Editing a nanobody against an Anabaena ATPase

The surface this nanobody covers is a mostly helical patch near the C-terminal end of the target sequence, where aromatic, aliphatic and charged side chains sit close together. The target is an ATPase from Anabaena sp. FACHB-1237, possibly just one domain of it. Every effect below rests on how a model rates a predicted complex, so structures and outcomes alike are computed, not measured.

The target sequence: MDNLLSQVKAESSAINSVNIGNISIFGGADKSYESDPLMDNLLSQVKGDIAKKEAEEELRKQAEIAREKQRQAEIKAQELVKLEKQAQEWLKKLDPLSTEGLWFEGFARNYPSKLAAAIDYLNDN

The starting nanobody: QVQLVESGGGLVQAGDSLRLSCAASGRTDSIKILGWFRQAPGKERERVASIYIPGNIIDYADSVKGRFTISRDNAKRTLYLQMNTLKPEDTAVYYCAAHTRSGEDYWGQGTQVTVSS

Predicted complex (target, then binder):
């Protein structure tokens, strides 16, 4: 068992599958064009780690987008409930023979319900 | 803070046309709805036509649809009512009115339209 590889194995368990080639500490970086088994194995592990990190980052980004989309939908739903409550209270108080009642009747003719019309009528600011 | 002044009323015969004008002044940027109302003797005031300024949404009373046309000229701050094919039933005092975003209403003095048979 090579003492140099023993030290590398202690520092990284990912190298357990690799055995000695040559001047492996400096192999591949010094003009060698031949494949260096230790360098090739290390590069393969690094590529796998990068791909895993990139996949995890992409999943994290997609989860963040989905959470924000859900958050915005919840905010919009809460605003709609508030607007509906305001419109219902306003409609209860509206005198249909008053000036504003006459304005509203004309506006509301383009809506499927008085409530839908009231929401838009009140939310024009 | 909004002033409205109507003009263009008069006496006409059935089938004639008239064009009413309403000059607006003051804080006209606060106006949410512009419109025309009318009141015949012994009757309640009724809405004739209106423009909801956001989106320029126009509505007419059923009795005038197809005969009357509401329009406005923003540069002149003027509201118009083109009244075609007038009938004796259209005889009334016509009022220009504005409804503000704060819920206030402003009225002109009214202009008489009389349609004889």
């Amino acid at each position: 068992m090579d003492n140099l590889l023993s030290q590398v194995k202690a520092e990284s368990s990912a190298i357990n599958s690799v055995n000695i080639g040559n001047i492996s500490i400096f192999g591949g970086a010094d003009k060698s064009y031949e494949s260096d088994p230790l360098m090739d194995n290390l590069l393969s592990q690094v590529k796998g780690d990068i791909a895993k990190k990139e996949a995890e980052e992409e999943l994290r980004k997609q989860a963040e987008i989905a959470r924000e989309k859900q958050r915005q939908a919840e905010i919009k739903a809460q605003e709609l409930v508030k607007l509906e409550k305001q419109a219902q209270e306003w409609l209860k108080k509206l005198d249909p023979l008053s000036t504003e009642g006459l304005w509203f009747e004309g506006f509301a003719r383009n809506y499927p319900s008085k409530l839908a019309a009231a929401i838009d009528y009140l939310n024009d600011n | 803070q909004v002033q409205l002044v109507e003009s263009g009323g008069g006496l006409v015969q059935a089938g004639d046309s008239l064009r009413l004008s309403c000059a607006a002044s003051g804080r006209t940027d606060s106006i949410k709805i512009l419109g025309w109302f009318r009141q015949a003797p012994g009757k309640e005031r009724e809405r004739v036509a209106s423009i909801y300024i956001p989106g320029n949404i126009i509505d007419y009373a059923d009795s005038v649809k197809g005969r009357f046309t509401i329009s406005r000229d923003n540069a002149k701050r003027t509201l118009y009512l083109q009244m075609n094919t007038l009938k004796p039933e259209d005889t009334a005092v016509y009022y220009c009115a504005a409804h503000t975003r704060s819920g206030e209403d402003y009225w002109g003095q009214g202009t008489q339209v009389t349609v004889s048979s």

Residues are numbered sequentially along each chain, not by an antibody scheme. Each variant is built on the current lead and compared with it. That is initially the starting nanobody, which the model cannot place reliably on the target.

1. What does Ser50→Tyr do to the binder's predicted affinity? Ser50 is a small CDR2 residue with no dependable target contact. The edit lowers it. Tyrosine adds a large ring, but the binder remains unplaced, so no contact explains the drop.

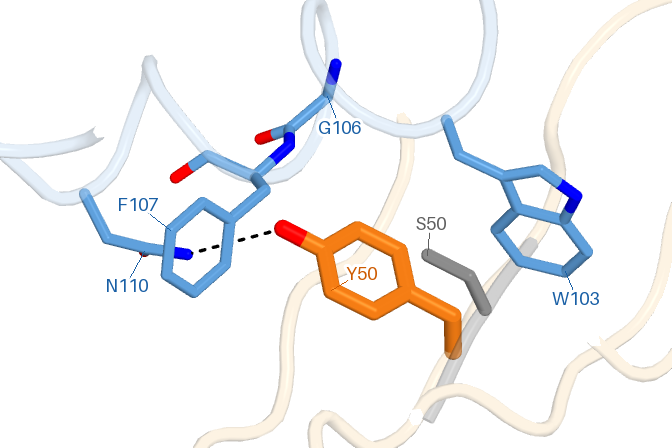
Ser50→Tyr near the target's Trp103, Gly106, Phe107 and Asn110, with the old side chain gray, the new one orange and target residues blue. Here and below, any dashes link polar atoms that lie close in one sampled model; some don't hold up in repeat predictions, and the text doesn't count them.

2. True or false: Tyr52→Glu would favor binding. The binder's Tyr52, also in CDR2, has no known partner in this uncertain complex. False; it is predicted to disfavor binding. Trading an aromatic ring for a negative charge leaves the pose unresolved.

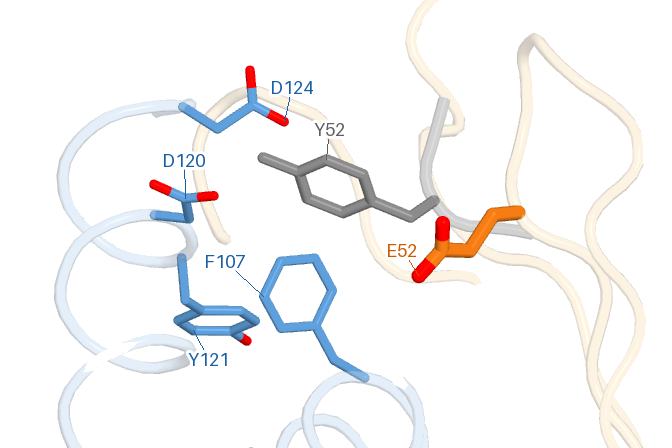
Tyr52→Glu with the target's Phe107, Asp120, Tyr121 and Asp124.

3. If we swap in Leu34→Asp, does the binder hold on any differently? Leu34 lies in CDR1, with no contact we can trust. Not really; the predicted hold is about the same. With neither version docked convincingly, this says little about whether the position welcomes a charge.

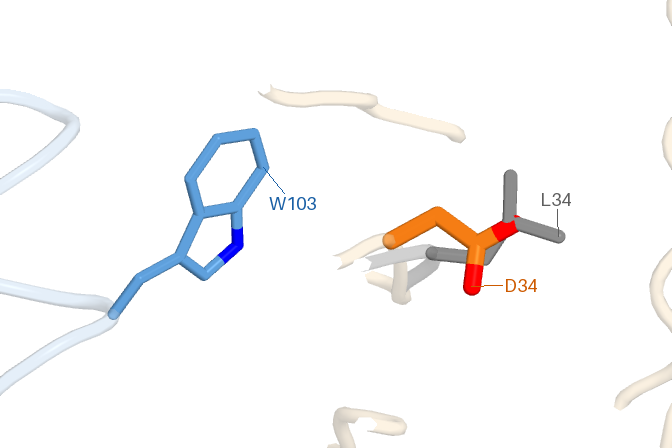
Leu34→Asp with the target's Trp103.

4. Is Tyr52→Asn likely to harm binding? What the binder's tyrosine touches is unclear. Yes, the model expects harm. There is no reliable pose to inspect, but since both an acid and a neutral amide fare worse here, losing the ring may be the common cost.

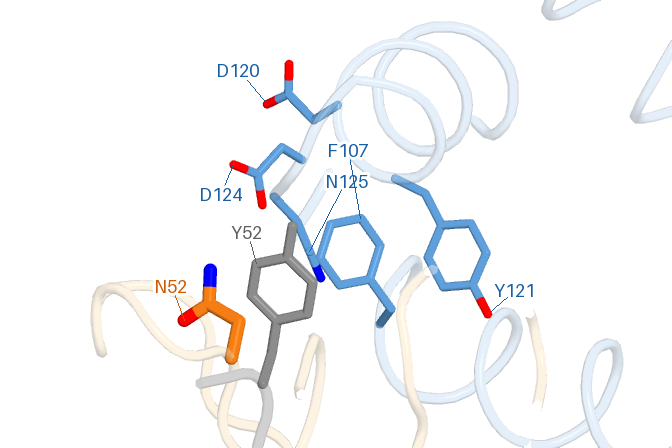
Tyr52→Asn with the target's Phe107, Asp120, Tyr121, Asp124 and Asn125.

5. Does Asp59→Trp help or hurt? The binder's Asp59, in CDR2, has no established partner. It hurts predicted binding. Replacing a short acid with the bulkiest side chain yields no settled complex, and the cause stays unknown.

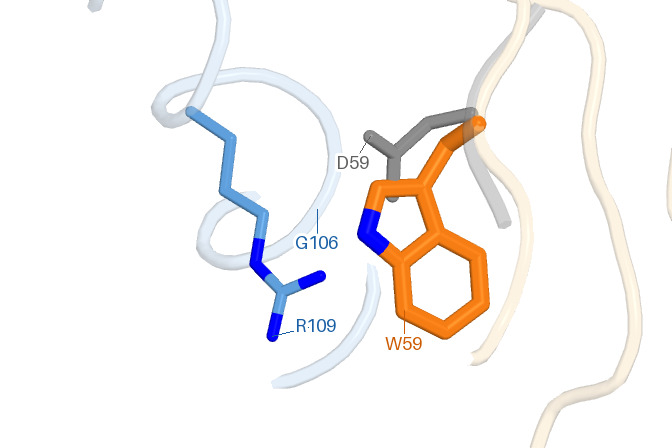
Asp59→Trp with the target's Gly106 and Arg109.

6. Is Lys32→Met/Asp59→Ile/His99→Met an upgrade? These are polar residues, one in each CDR, none with a firm contact. No, it is a predicted downgrade. The more hydrophobic binder still finds no definite place, and the blame cannot be divided among the edits.

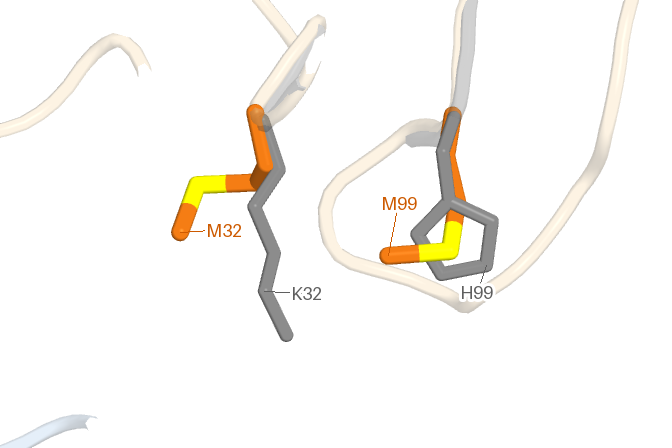
Lys32→Met and His99→Met, with the old binder overlaid on the new pose and no target residue near enough to draw.

7. What does Ser50→Lys do to affinity? The binder's serine has no contact to go on. The edit lowers predicted affinity. A long, positive side chain leaves the docking as uncertain as before.

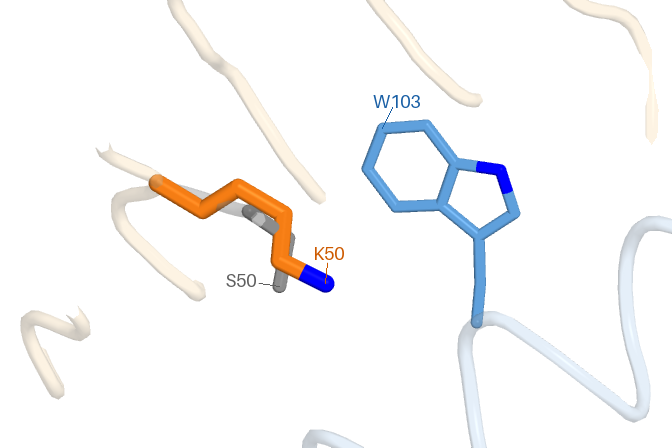
Ser50→Lys with the target's Trp103.

8. True or false: Gly35→Ser/Tyr52→Arg/Asp105→Trp would favor binding. These binder residues, in CDR1, CDR2 and CDR3 respectively, have no assignable partners. False; the model expects weaker binding and offers no trustworthy pose. Tyr52 is lost again, though either of the other edits could contribute.

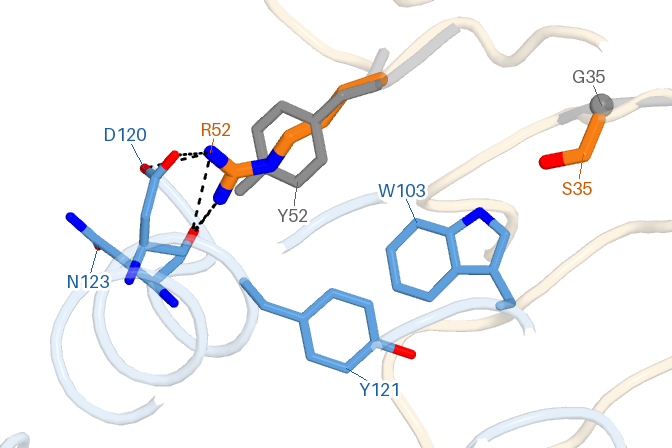
Tyr52→Arg and Gly35→Ser, with the old binder overlaid on the new pose, beside the target's Trp103, Asp120, Tyr121 and Asn123.

9. With Gly35→Pro/Pro54→Asp/Arg101→Ser, does the binder hold on any differently? Again each CDR changes, at positions whose contacts are unknown. Yes, it is predicted to lose hold, and it remains unplaced. Adding one proline and removing another could disturb the backbone, but no edit is tested alone.

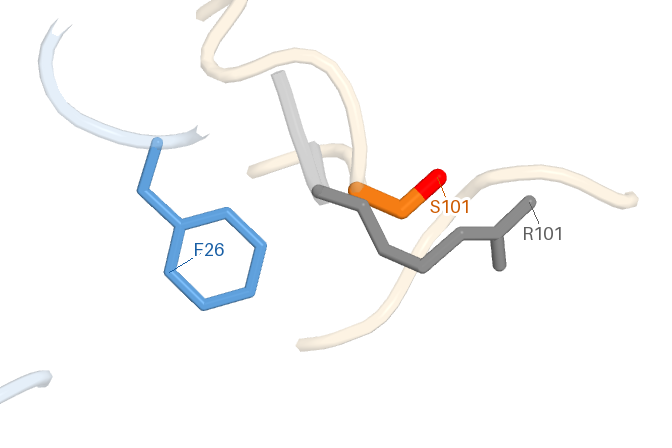
Arg101→Ser, with the old binder overlaid on the new pose, beside the target's Phe26.

10. Is Arg101→Lys likely to be harmful? Arg101 sits in CDR3 without a clear partner. No, it is predicted to be neutral. The edit keeps a long, positive side chain, and the pose stays uncertain.

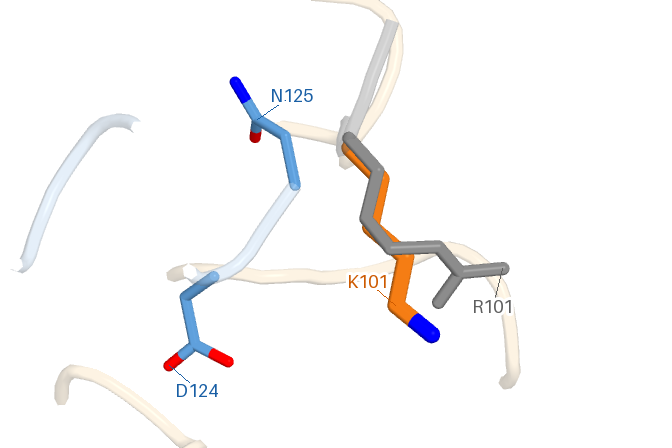
Arg101→Lys with the target's Asp124 and Asn125.

11. Does Ser50→Trp help or hurt? The binder's serine still has no defined contact. It hurts, according to the model, and no credible complex appears. Tyrosine, lysine and tryptophan all fare worse here, which suggests that the position has little room.

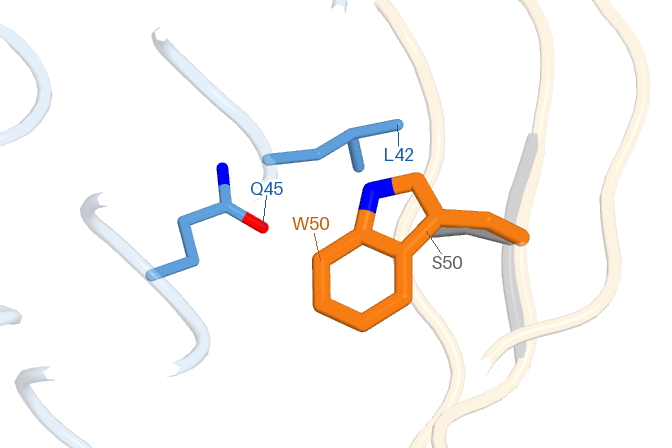
Ser50→Trp, with the old binder overlaid on the new pose, beside the target's Leu42 and Gln45.

12. Is Asp59→Gln an upgrade? The binder's aspartate has no partner we can name. Yes, and the predicted gain is large. The nanobody now docks in a definite pose, with Gln59 resting against the target's Gly106 and hydrogen bonding to the backbone of its Phe107. A glycine leaves a helix backbone exposed, and a slim, neutral amide may reach it in a way that aspartate or bulky tryptophan cannot. This variant becomes the current lead.

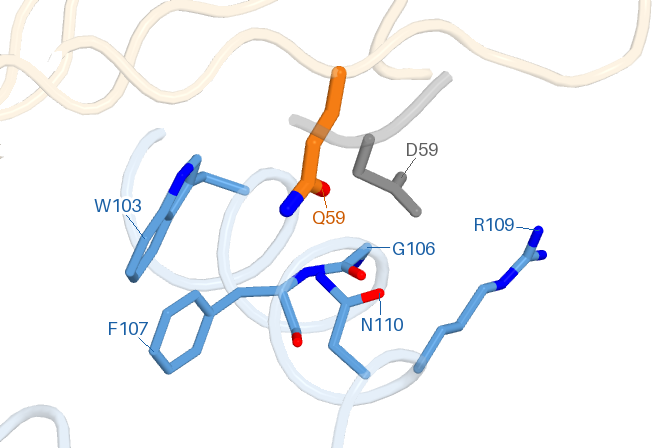
Asp59→Gln with the target's Trp103, Gly106, Phe107, Arg109 and Asn110.

13. What does Gly55→Arg/Gln59→Asp/Gly103→Arg do to affinity? The binder's Gly55 (CDR2) and Gly103 (CDR3) make no lasting target contact, while Gln59 touches the target's Gly106 and Phe107. The combination raises predicted affinity and becomes the current lead. Arg55 lies against the target's Asp120 and forms salt bridges with it and Asp124, and the binder's Arg103 pairs with the target's Glu100. The restored Asp59 still touches Gly106 and now pairs with the target's Arg109.

The pose shifts too. The binder's Lys32 gives up its earlier packing and hydrogen bond with the target's Tyr121, instead bonding to the backbones of Tyr121 and Asp124 and leaning on Asp124. The binder's Ile33 leaves Glu100. Matching charges probably drives the gain, though no single edit can claim it. Only the two arginines separate this variant from the start, so glutamine at 59 is not essential for docking.

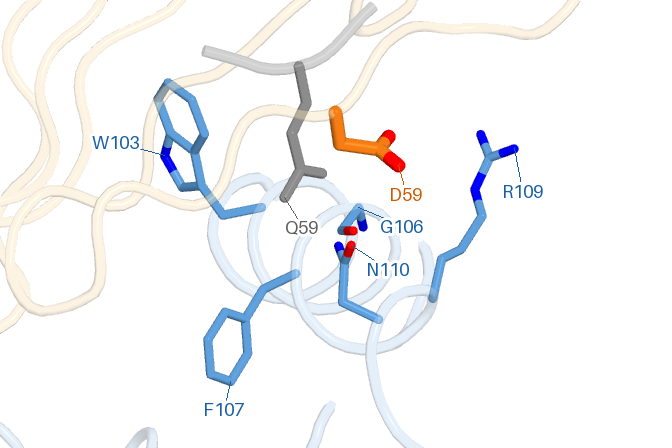
Gln59→Asp with the target's Trp103, Gly106, Phe107, Arg109 and Asn110.

14. True or false: Arg55→Leu would favor binding. The binder's Arg55 rests on the target's Asp120 and pairs with both Asp120 and Asp124. False; predicted binding falls sharply. Leucine only grazes the target's Tyr111. The binder's Lys32 also loses its hold on Asp124, and its Tyr52 no longer presses on the target's Tyr121. A hydrocarbon side chain cannot pair with the two acids, and the wider losses suggest that arginine anchors its neighbors as well.

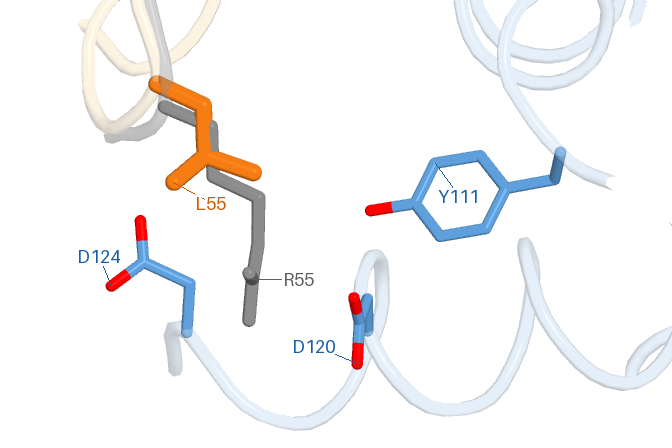
Arg55→Leu with the target's Tyr111, Asp120 and Asp124.

15. If we swap Tyr52→Asn into the current lead, does the binder hold on any differently? Here the binder's Tyr52 nestles against the target's Phe107, Tyr121 and Asp124, and hydrogen bonds to Asp124. Yes, it is predicted to hold far less well. Asparagine keeps the Phe107 contact and a hydrogen bond to Asp124 but loses the packing against Tyr121 and Asp124. The binder's Arg55 picks up contacts with Phe107, Asp124 and the Asp120 backbone, without making up the loss. The ring's broad surface seems to be what counts, consistent with the earlier edits at this position.

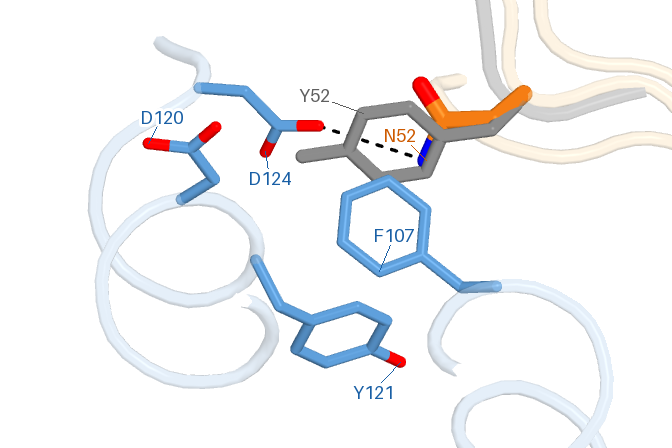
Tyr52→Asn with the target's Phe107, Asp120, Tyr121 and Asp124.

16. Is His99→Phe likely to be harmful? The binder's His99, in CDR3, hydrogen bonds to the target's Glu100 and Tyr121 and sits against its Glu100 and Trp103. No, it is predicted to be neutral. Phenylalanine drops the hydrogen bonds and settles on the target's Thr99 and Glu100. The pose shifts: the binder's Ile33 regains Glu100, while its Lys32 trades the Asp124 contacts and the Tyr121 backbone bond for packing and a different hydrogen bond on Tyr121. Gains and losses appear to cancel, so the current lead keeps histidine.

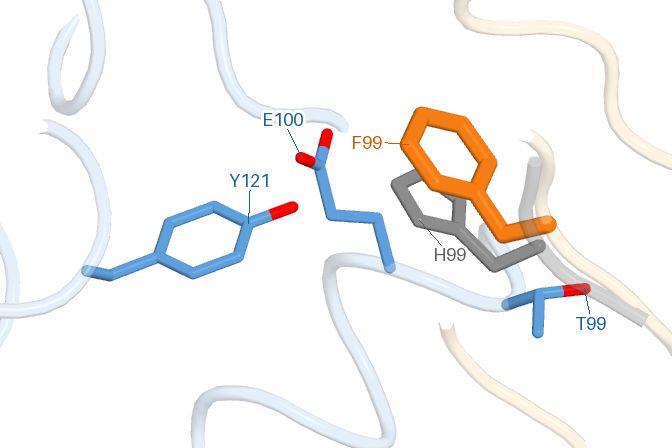
His99→Phe, with the old binder overlaid on the new pose, beside the target's Thr99, Glu100 and Tyr121.

17. Does His99→Ile help or hurt? The binder's histidine again starts out touching the target's Glu100, Trp103 and Tyr121. It helps predicted binding, and the edit is kept. Like phenylalanine, isoleucine lies against the target's Thr99 and Glu100, but this time the binder's Lys32 retains its backbone bonds and adds packing on Tyr121. In the framework, Glu44 and Arg45 gain contacts with the target's Leu97 and Leu102, respectively. There are costs: the binder's Phe37 and Ser50 leave the target's Trp103, and its Asp59 loses the salt bridge to Arg109. The smaller, branched side chain may fit without displacing the binder as phenylalanine does.

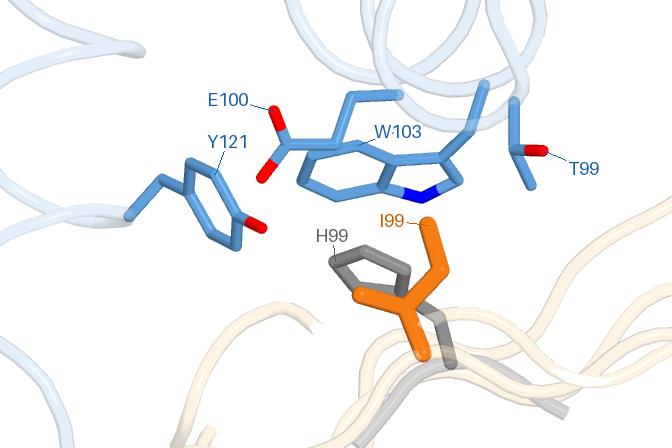
His99→Ile with the target's Thr99, Glu100, Trp103 and Tyr121.

The best design overall carries Gly55→Arg/His99→Ile/Gly103→Arg, with Asp59 back as it began. It has a confidently modelled interface and is predicted to bind far better than the starting nanobody.

Its sequence: QVQLVESGGGLVQAGDSLRLSCAASGRTDSIKILGWFRQAPGKERERVASIYIPRNIIDYADSVKGRFTISRDNAKRTLYLQMNTLKPEDTAVYYCAAITRSREDYWGQGTQVTVSS

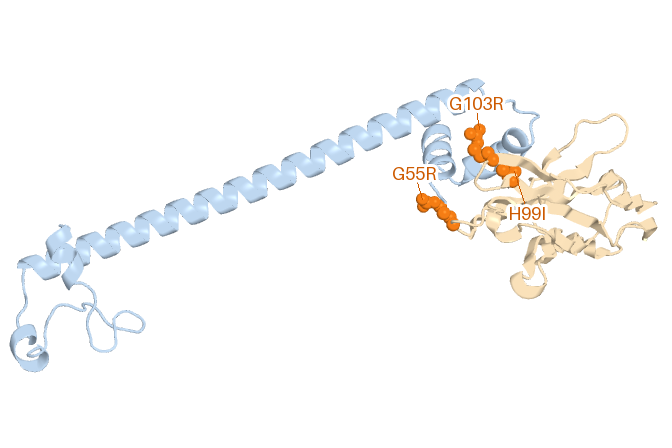
The whole final complex, with the target pale blue, the binder pale orange and the side chains that differ from the start as orange spheres.

So what does this target want? The predictions favor positive charges facing its acids, and close packing against its aromatic residues. The clearest evidence is for the binder's Arg55, paired with the target's Asp120 and Asp124, and its Tyr52, which in the final model touches the target's Trp103, Phe107, Tyr121 and Asp124. The binder's Arg103 pairs with Glu100 and lies against Tyr121 and Leu122, though it is never tested alone. Lys32 adds hydrogen bonds to the target's backbone.

At binder position 99, compact isoleucine is favored over histidine or phenylalanine. Position 59, against the target's Gly106, can take glutamine or, alongside the two arginines, aspartate. The framework also takes part, although no variant tests it: Phe37, Arg45 and Arg47 cover the target's Leu102, while Arg47 and Asp62 pair with its Glu105 and Arg109, respectively.

The predictions argue against losing the ring at binder position 52 or putting leucine in place of Arg55. They also discourage large side chains at 50 and tryptophan at 59, though that evidence comes from variants without a reliable pose. More positive charge is unlikely to suit every spot, since the binder's Arg47 and Lys65 already sit near the target's like-charged Arg109.